# Mutating a minibinder against the N-terminal region of a MaoC-like dehydratase domain-containing protein

The target is the N-terminal region of a MaoC-like dehydratase domain-containing protein from Cellvibrionales.

Target sequence: MTQGNTKLKSSDTGDKDHWTYDRFVEGSAIGSTLKQLDYNTIDRWNVIYDSGRFLDHMPRGLAQVIIMSAYTEVVQPRPPGNLHLGQNVEVYGIPKVGDQMSCKVFCIGKQKKKGKCLVTFQVDVGLVSTSVTLFKGQLTVLWAR

Starting binder sequence: MTIKEAYKKYLEAMKKDPNSKESEEAFQEYILAYAKAFQALLDGKITEEEFEKEKGDIYEDLV

Structure prediction before any mutation:
Amino acid sequence: MTQGNTKLKSSDTGDKDHWTYDRFVEGSAIGSTLKQLDYNTIDRWNVIYDSGRFLDHMPRGLAQVIIMSAYTEVVQPRPPGNLHLGQNVEVYGIPKVGDQMSCKVFCIGKQKKKGKCLVTFQVDVGLVSTSVTLFKGQLTVLWAR
Amino acid sequence: MTIKEAYKKYLEAMKKDPNSKESEEAFQEYILAYAKAFQALLDGKITEEEFEKEKGDIYEDLV
């Protein structure tokens, strides 16, 4: 999968603008990013899954990777020490190589539990050309600060 | 590698140094294991119950 700009700001060195727990607002849209499926991504998947059957359509398992990637691109910078606590994905459609995907990230839940801060995000992925929903994912992260 | 094995490595790397390349690589391996398991579910190689159990049990002690 092509992210289009892998040189996005991944550095978070000492900036007070980190997404801290208190900054999140339940129900709010955080941001969006664009992603495009390419043959290199499918080829790497075929090696990892030990399969040659995926040619030009996205393997449905990759929806998990797209959901996480969209989250990390949109919700930055992040404090170090966050822990992923799982994610769910519902698949409605399968993009082809060359399709552009609009990935929209929302905060859908915040909870303190046993002194730990949990944030739940939803990622909605749609086909740019038609606005058709492709997949939706939810992920929960143990937020460090 | 299974989700459980990958998550254990991810937790160990994070405990050592959450900012390290080792932690980032372990996290990516964990997400790929997750993606492989999800594909296996969709291919009918594992059940929904097996998939959900693997996802749920591995985080129990953290929260």
């Amino acid at each position: 999968m092509t992210q289009g700009n892998t040189k996005l700001k991944s550095s978070d060195t000492g900036d007070k603008d980190h997404w801290t727990y208190d900054r999140f607002v339940e129900g709010s849209a955080i941001g969006s990013t664009l992603k495009q499926l390419d043959y290199n991504t499918i080829d790497r998947w075929n090696v990892i899954y030990d399969s040659g059957r995926f040619l030009d359509h996205m393997p449905r398992g990759l929806a998990q990777v797209i959901i996480m990637s969209a989250y990390t691109e949109v919700v930055q910078p992040r404090p170090p020490g966050n822990l992923h606590l799982g994610q769910n994905v519902e698949v409605y459609g399968i993009p082809k190589v060359g399709d552009q995907m609009s990935c929209k990230v929302f905060c859908i839940g915040k909870q303190k539990k046993k002194g730990k801060c949990l944030v739940t995000f939803q990622v909605d992925v749609g086909l740019v050309s038609t606005s058709v929903t492709l997949f939706k994912g939810q992920l929960t992260v143990l937020w460090a600060r | 590698m299974t989700i459980k094995e990958a998550y254990k490595k991810y937790l160990e790397a994070m405990k050592k140094d959450p900012n390290s390349k080792e932690s980032e690589e372990a996290f990516q391996e964990y997400i790929l294991a997750y993606a492989k398991a999800f594909q296996a579910l969709l291919d009918g190689k594992i059940t929904e119950e097996e998939f959900e159990k693997e996802k749920g049990d591995i985080y129990e002690d953290l929260v």

All structures and outcomes below are computed, not measured, and real binding may differ.

## Round 1: Y10I, D43W, L62D

With Y10I, D43W and L62D, the binder ranks far lower than the starting design, which remains the incumbent. Originally, Tyr10 hydrogen-bonds to the backbone of target His84, Asp43 forms a salt bridge with target Arg53, and Leu62 rests on target Leu85. The variant cannot be placed reliably. Losing these interactions may be responsible, but no mutation can be singled out.

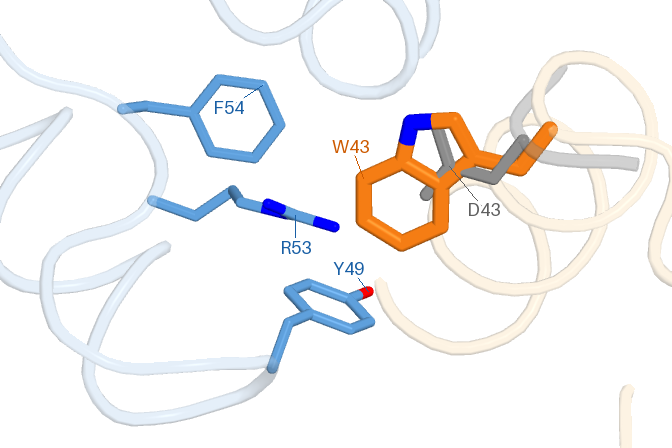
D43W beside target Tyr49, Arg53 and Phe54, with the old side chain gray, the new one orange and target residues blue. Throughout, dashed lines are the polar contacts of just the one model drawn; the text follows the consensus of the predictions, so the two can differ.

## Round 2: L32W

L32W is expected to enhance affinity and is carried forward. On the binder's second helix, Leu32 only grazes target Ile48 and Val65. Tryptophan lies against both and also reaches target Arg44, Trp45 and Leu62. Its broad indole ring probably covers a largely hydrophobic patch that leucine is too small to fill.

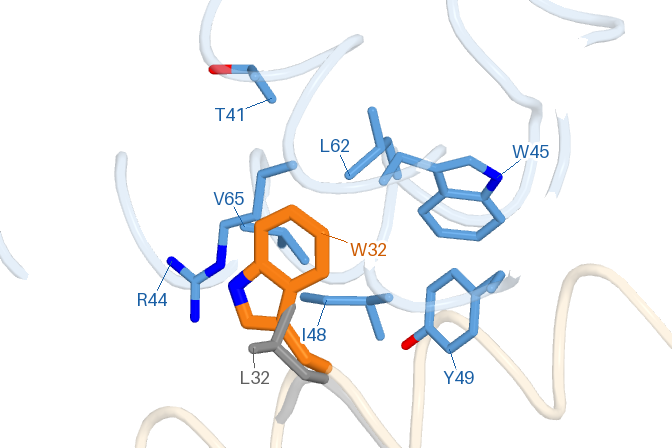
L32W among target Arg44, Trp45, Ile48, Leu62 and Val65.

## Round 3: Y10W, A33V, Q39D

When Y10W, A33V and Q39D are combined, predicted affinity rises, and all three join the incumbent. Trp10 contacts target Leu83 and His84 but lacks tyrosine's hydrogen bond, while Val33 just reaches target Tyr49. Asp39 gives up glutamine's contact with target Pro59 yet retains hydrogen bonds to the backbone of Arg60 and Gly61. A carboxylate suits backbone NH groups, although the gain cannot be assigned to one mutation.

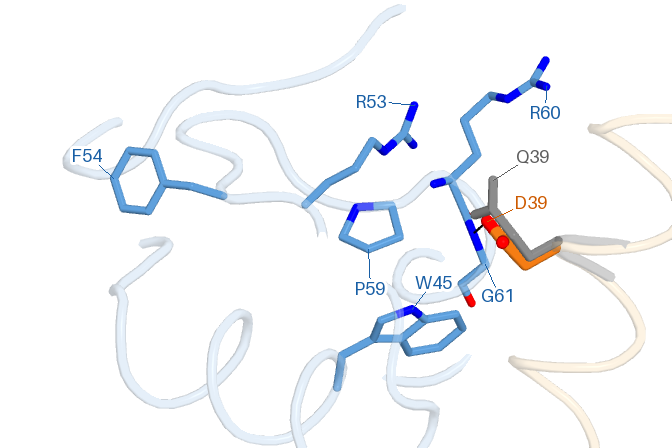
Q39D near target Trp45, Pro59, Arg60 and Gly61.

## Round 4: Y30W, F38L, L42F, V63I

The variant carrying Y30W, F38L, L42F and V63I ranks higher and becomes the incumbent. Trp30 stays against target His84 without the former hydrogen bond. Leu38 keeps target Val89 but loses Gln64, while Phe42, a helical turn away, adds target Val89 and Val91 to the existing Arg60 contact. The terminal Ile63 exchanges target Leu118 for Leu85. Together, the mutations may fit the target's hydrophobic strand residues better.

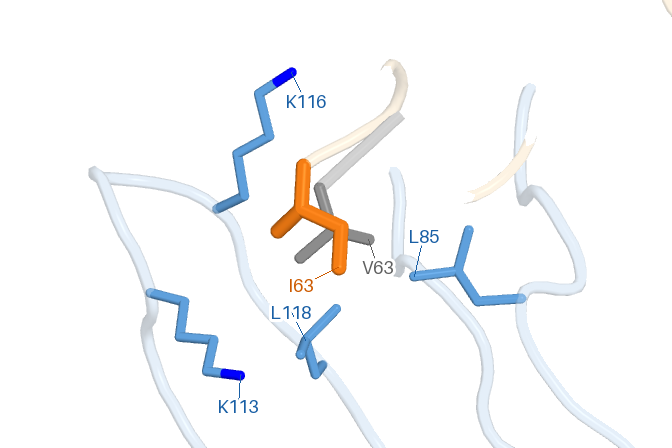
V63I with target Leu85, Lys113, Lys116 and Leu118.

## Round 5: F27Y, V33R, A35E, K36Q

After F27Y, V33R, A35E and K36Q, predicted affinity falls sharply. In the incumbent, Phe27 meets target Met68, Thr72 and His84, Val33 and Lys36 lie by target Tyr49, and Ala35 sits against target Trp45 and Gln64. No dependable binding mode emerges for the variant. Burying a charged glutamate in alanine's space is one plausible cause.

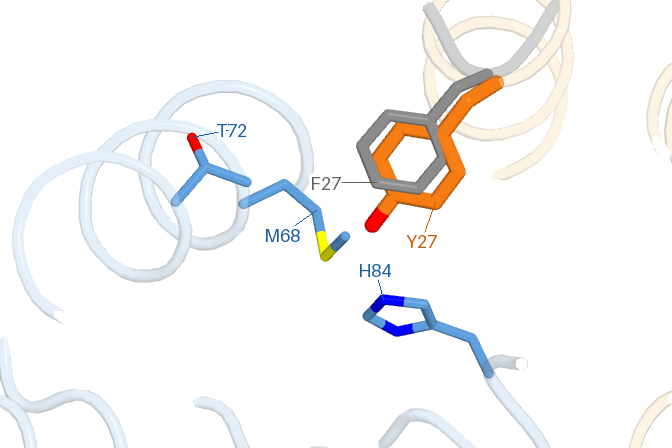
F27Y overlaid on the earlier design's pose, with target Met68, Thr72 and His84.

## Round 6: A35V

A35V alone ranks far lower. Alanine's methyl group fits against target Trp45 and Gln64, whereas with valine the binder's placement becomes uncertain. Such a large effect from a small nonpolar addition suggests that the second helix approaches the target too closely here to admit a branched side chain.

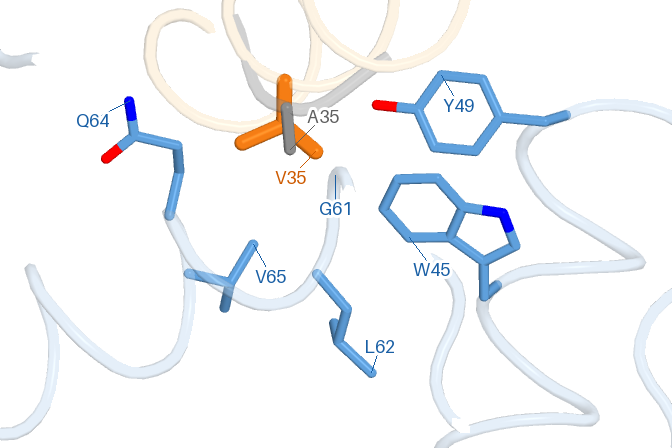
A35V amid target Trp45, Gly61, Gln64 and Val65.

## Round 7: A35I, D43N, L62A

Together, A35I, D43N and L62A are expected to reduce affinity greatly. No convincing complex is modelled, and isoleucine probably crowds target Trp45 and Gln64. However, Asn43 also removes the charge that pairs with target Arg53 and Arg60, and Ala62 shortens a side chain that covers target Leu83 and Leu85, so all three may contribute.

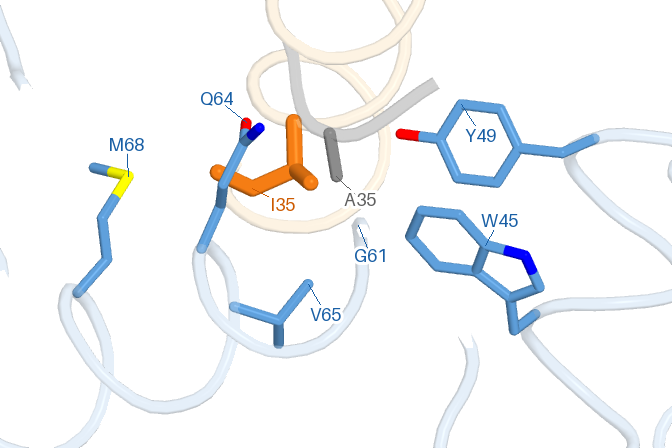
A35I with target Trp45, Gln64, Val65 and Met68.

## Round 8: Y7N, P18L, K36D, Y59E

Introducing Y7N, P18L, K36D and Y59E gives a design that ranks much lower. The original residues touch target His84, Pro80, Tyr49 and Leu85, respectively, and none of their replacements holds a consistent contact. Binder Leu62 also leaves target Leu83 and Leu85. Swapping tyrosine rings for smaller polar groups may loosen the hold on this strand.

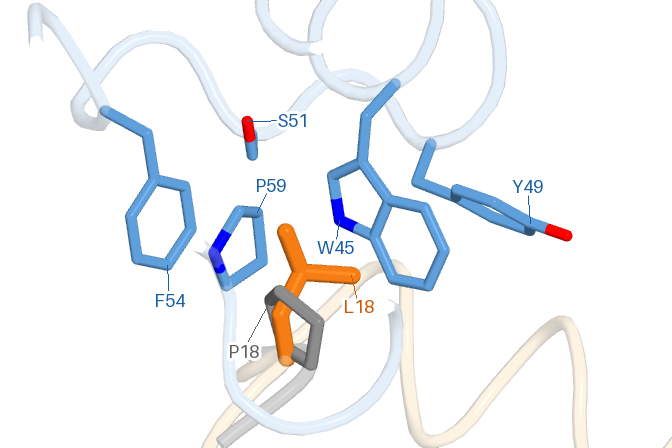
P18L, with the old binder overlaid on the new pose, and target Trp45, Tyr49, Phe54 and Pro59.

## Round 9: A35Q

With A35Q, predicted affinity falls steeply. Alanine's snug contact with target Trp45 and Gln64 gives way to an ill-defined complex. Glutamine is polar, flexible and comfortable in helices, yet it fares like valine, so size is the likeliest problem shared by the replacements at position 35.

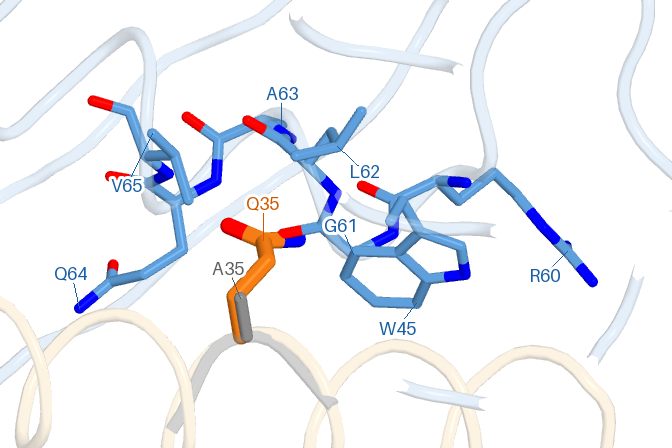
A35Q overlaid on the earlier design's pose, with target Trp45, Gly61 and Gln64.

## Round 10: I31Y, D39W, F42W

The combination of I31Y, D39W and F42W ranks far lower. It enlarges three residues that are already engaged: Ile31 with target Val65 and Met68, Asp39 with the target backbone at Arg60 and Gly61, and Phe42 with target Val89 and Val91. The variant has no trustworthy pose, perhaps because of crowding and the missing carboxylate.

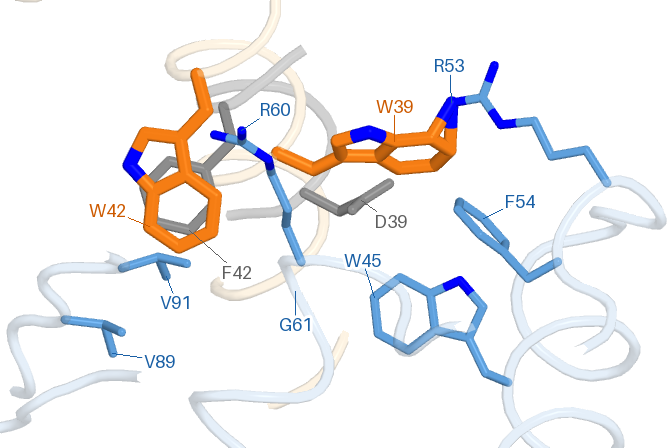
F42W and D39W near target Trp45, Arg60, Gly61, Val89 and Val91.

## Round 11: L11F, F27S, D39E

L11F, F27S and D39E are jointly expected to reduce affinity substantially. Phe11 touches target Leu83 as leucine does. Glu39 preserves the backbone hydrogen bonds and even adds a salt bridge to target Arg53. Ser27, however, loses phenylalanine's packing against target Met68, Thr72 and His84. That loss is the most evident explanation, though it is not tested separately.

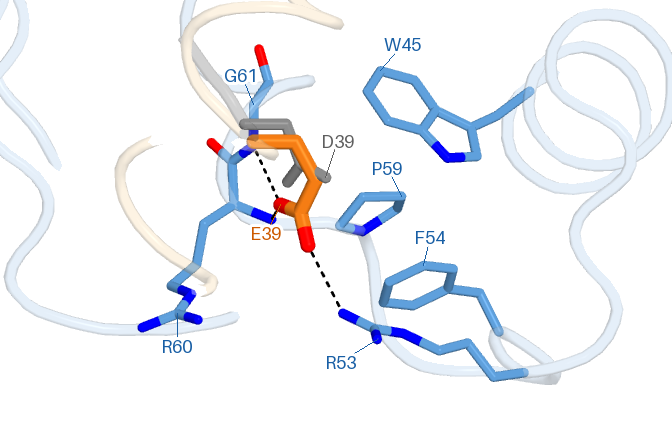
D39E with target Trp45, Arg53, Pro59, Arg60 and Gly61.

## Round 12: W10I

W10I leaves predicted affinity about unchanged and is not adopted. Isoleucine loses tryptophan's contact with target Leu83, but Met14, also on the binder's first helix, now meets that residue, and binder Asn19 settles against target Pro80. These contacts may compensate for the missing ring.

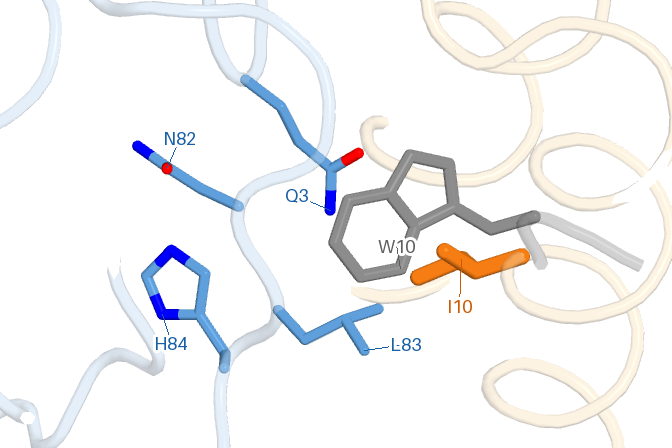
W10I beside target Asn82, Leu83 and His84.

## Round 13: D39G

On its own, D39G ranks much lower. Glycine only brushes target Trp45, Gly61 and Gln64, and the hydrogen bonds to the backbone of target Arg60 and Gly61 disappear. The binder shifts, and its Tyr7 loses the bond to target His84. Asp39 therefore appears to anchor the pose, although glycine may also destabilize the helix.

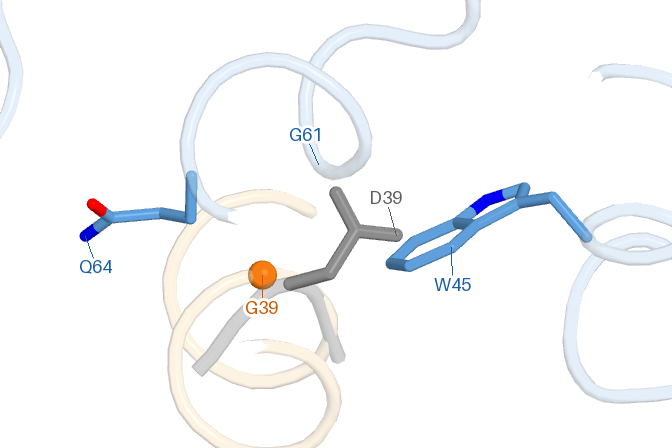
D39G, with the old binder overlaid on the new pose, and target Trp45, Gly61 and Gln64.

## Round 14: Y7N, N19L, F42M

For Y7N, N19L and F42M, predicted affinity falls considerably. Leu19 makes firmer contact with target Pro80, but Met42 loses target Val89 while keeping Arg60 and Val91. Asn7 scarcely reaches target His84 and seems too short to reproduce tyrosine's backbone hydrogen bond. Either loss could outweigh the added packing.

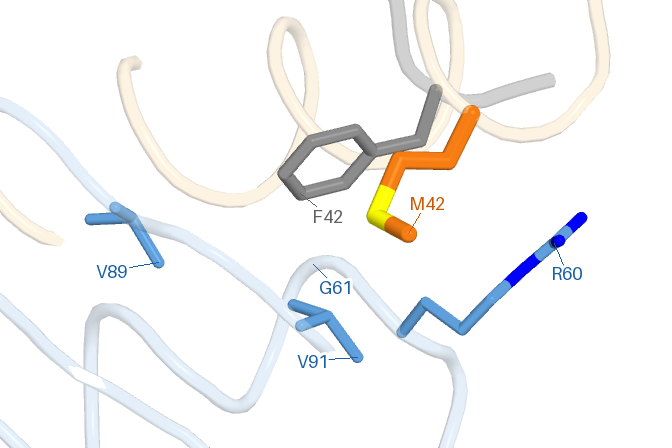
F42M with target Arg60, Gly61, Val89 and Val91.

## Round 15: D43E

D43E ranks about level with the incumbent, which is retained. Aspartate forms salt bridges with target Arg53 and Arg60, whereas glutamate pairs only with Arg60. A negative charge near the end of the second helix may matter more than its exact reach.

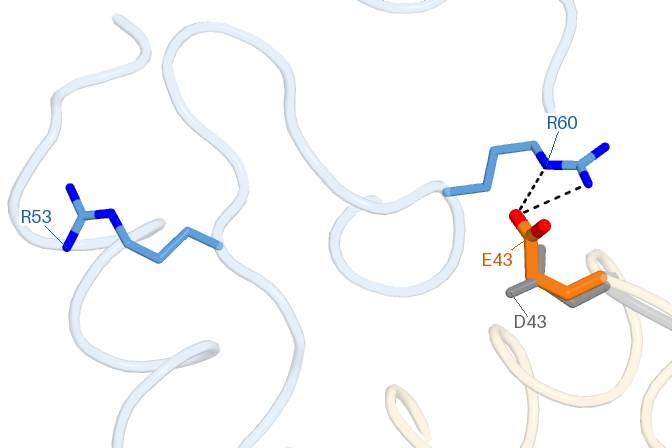
D43E beside target Arg53 and Arg60.

## Round 16: W30T, K36Y, D39Y

Combining W30T, K36Y and D39Y is expected to reduce affinity sharply. Thr30 loses tryptophan's contact with target His84, while Tyr36 keeps target Tyr49 and adds Trp45. Tyr39 lies against target Trp45 and Phe54 without aspartate's backbone hydrogen bonds, and binder Asp43 loses its salt bridge to target Arg60. The new aromatic contacts apparently cannot offset these losses.

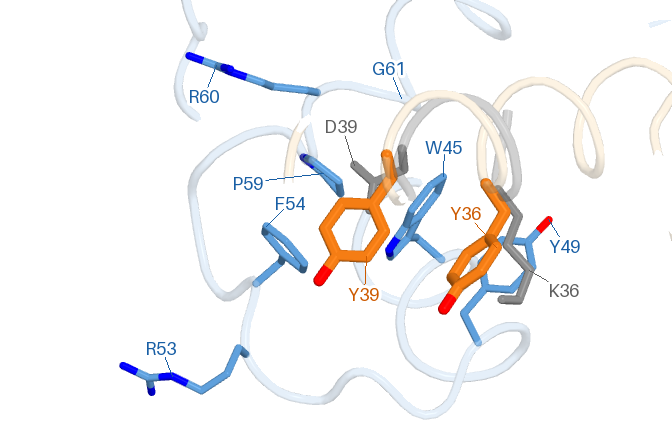
D39Y and K36Y among target Trp45, Tyr49, Phe54, Arg60 and Gly61.

## The final design

The best design comes from round 4 and ranks far higher than the start. It carries Y10W, Y30W, L32W, A33V, F38L, Q39D, L42F and V63I.

Final binder sequence: MTIKEAYKKWLEAMKKDPNSKESEEAFQEWIWVYAKALDALFDGKITEEEFEKEKGDIYEDLI

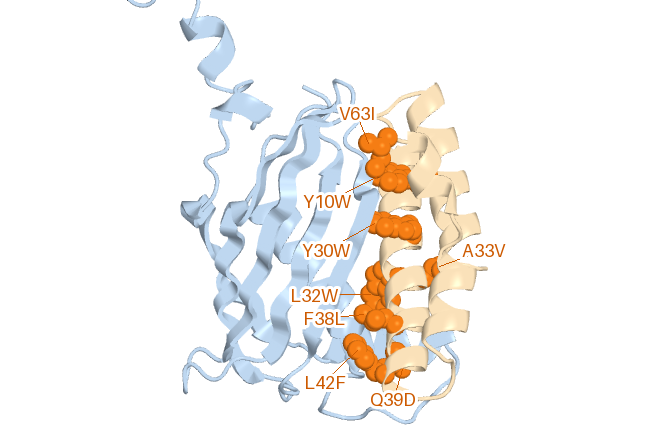
The final complex, with the target pale blue, the binder pale orange and side chains that differ from the start as orange spheres.

The predictions favor an interface carried mainly by the binder's second helix. Single mutations support a broad aromatic at position 32 against target Trp45 and Ile48, alanine at 35, and a hydrogen-bond acceptor such as aspartate at 39 facing the backbone of target Arg60 and Gly61.

Less certainly, combined mutations support tyrosine at 7 and aromatics at 27 and 30 around target His84, phenylalanine at 42 over target Val89 and Val91, and hydrophobic residues at 59, 62 and 63 along target Leu85. Position 43 accepts either acidic residue, and position 10 tolerates isoleucine. The predictions disfavor enlarging Ala35, removing the hydrogen bonds at 39, and replacing contacting aromatics with small polar side chains.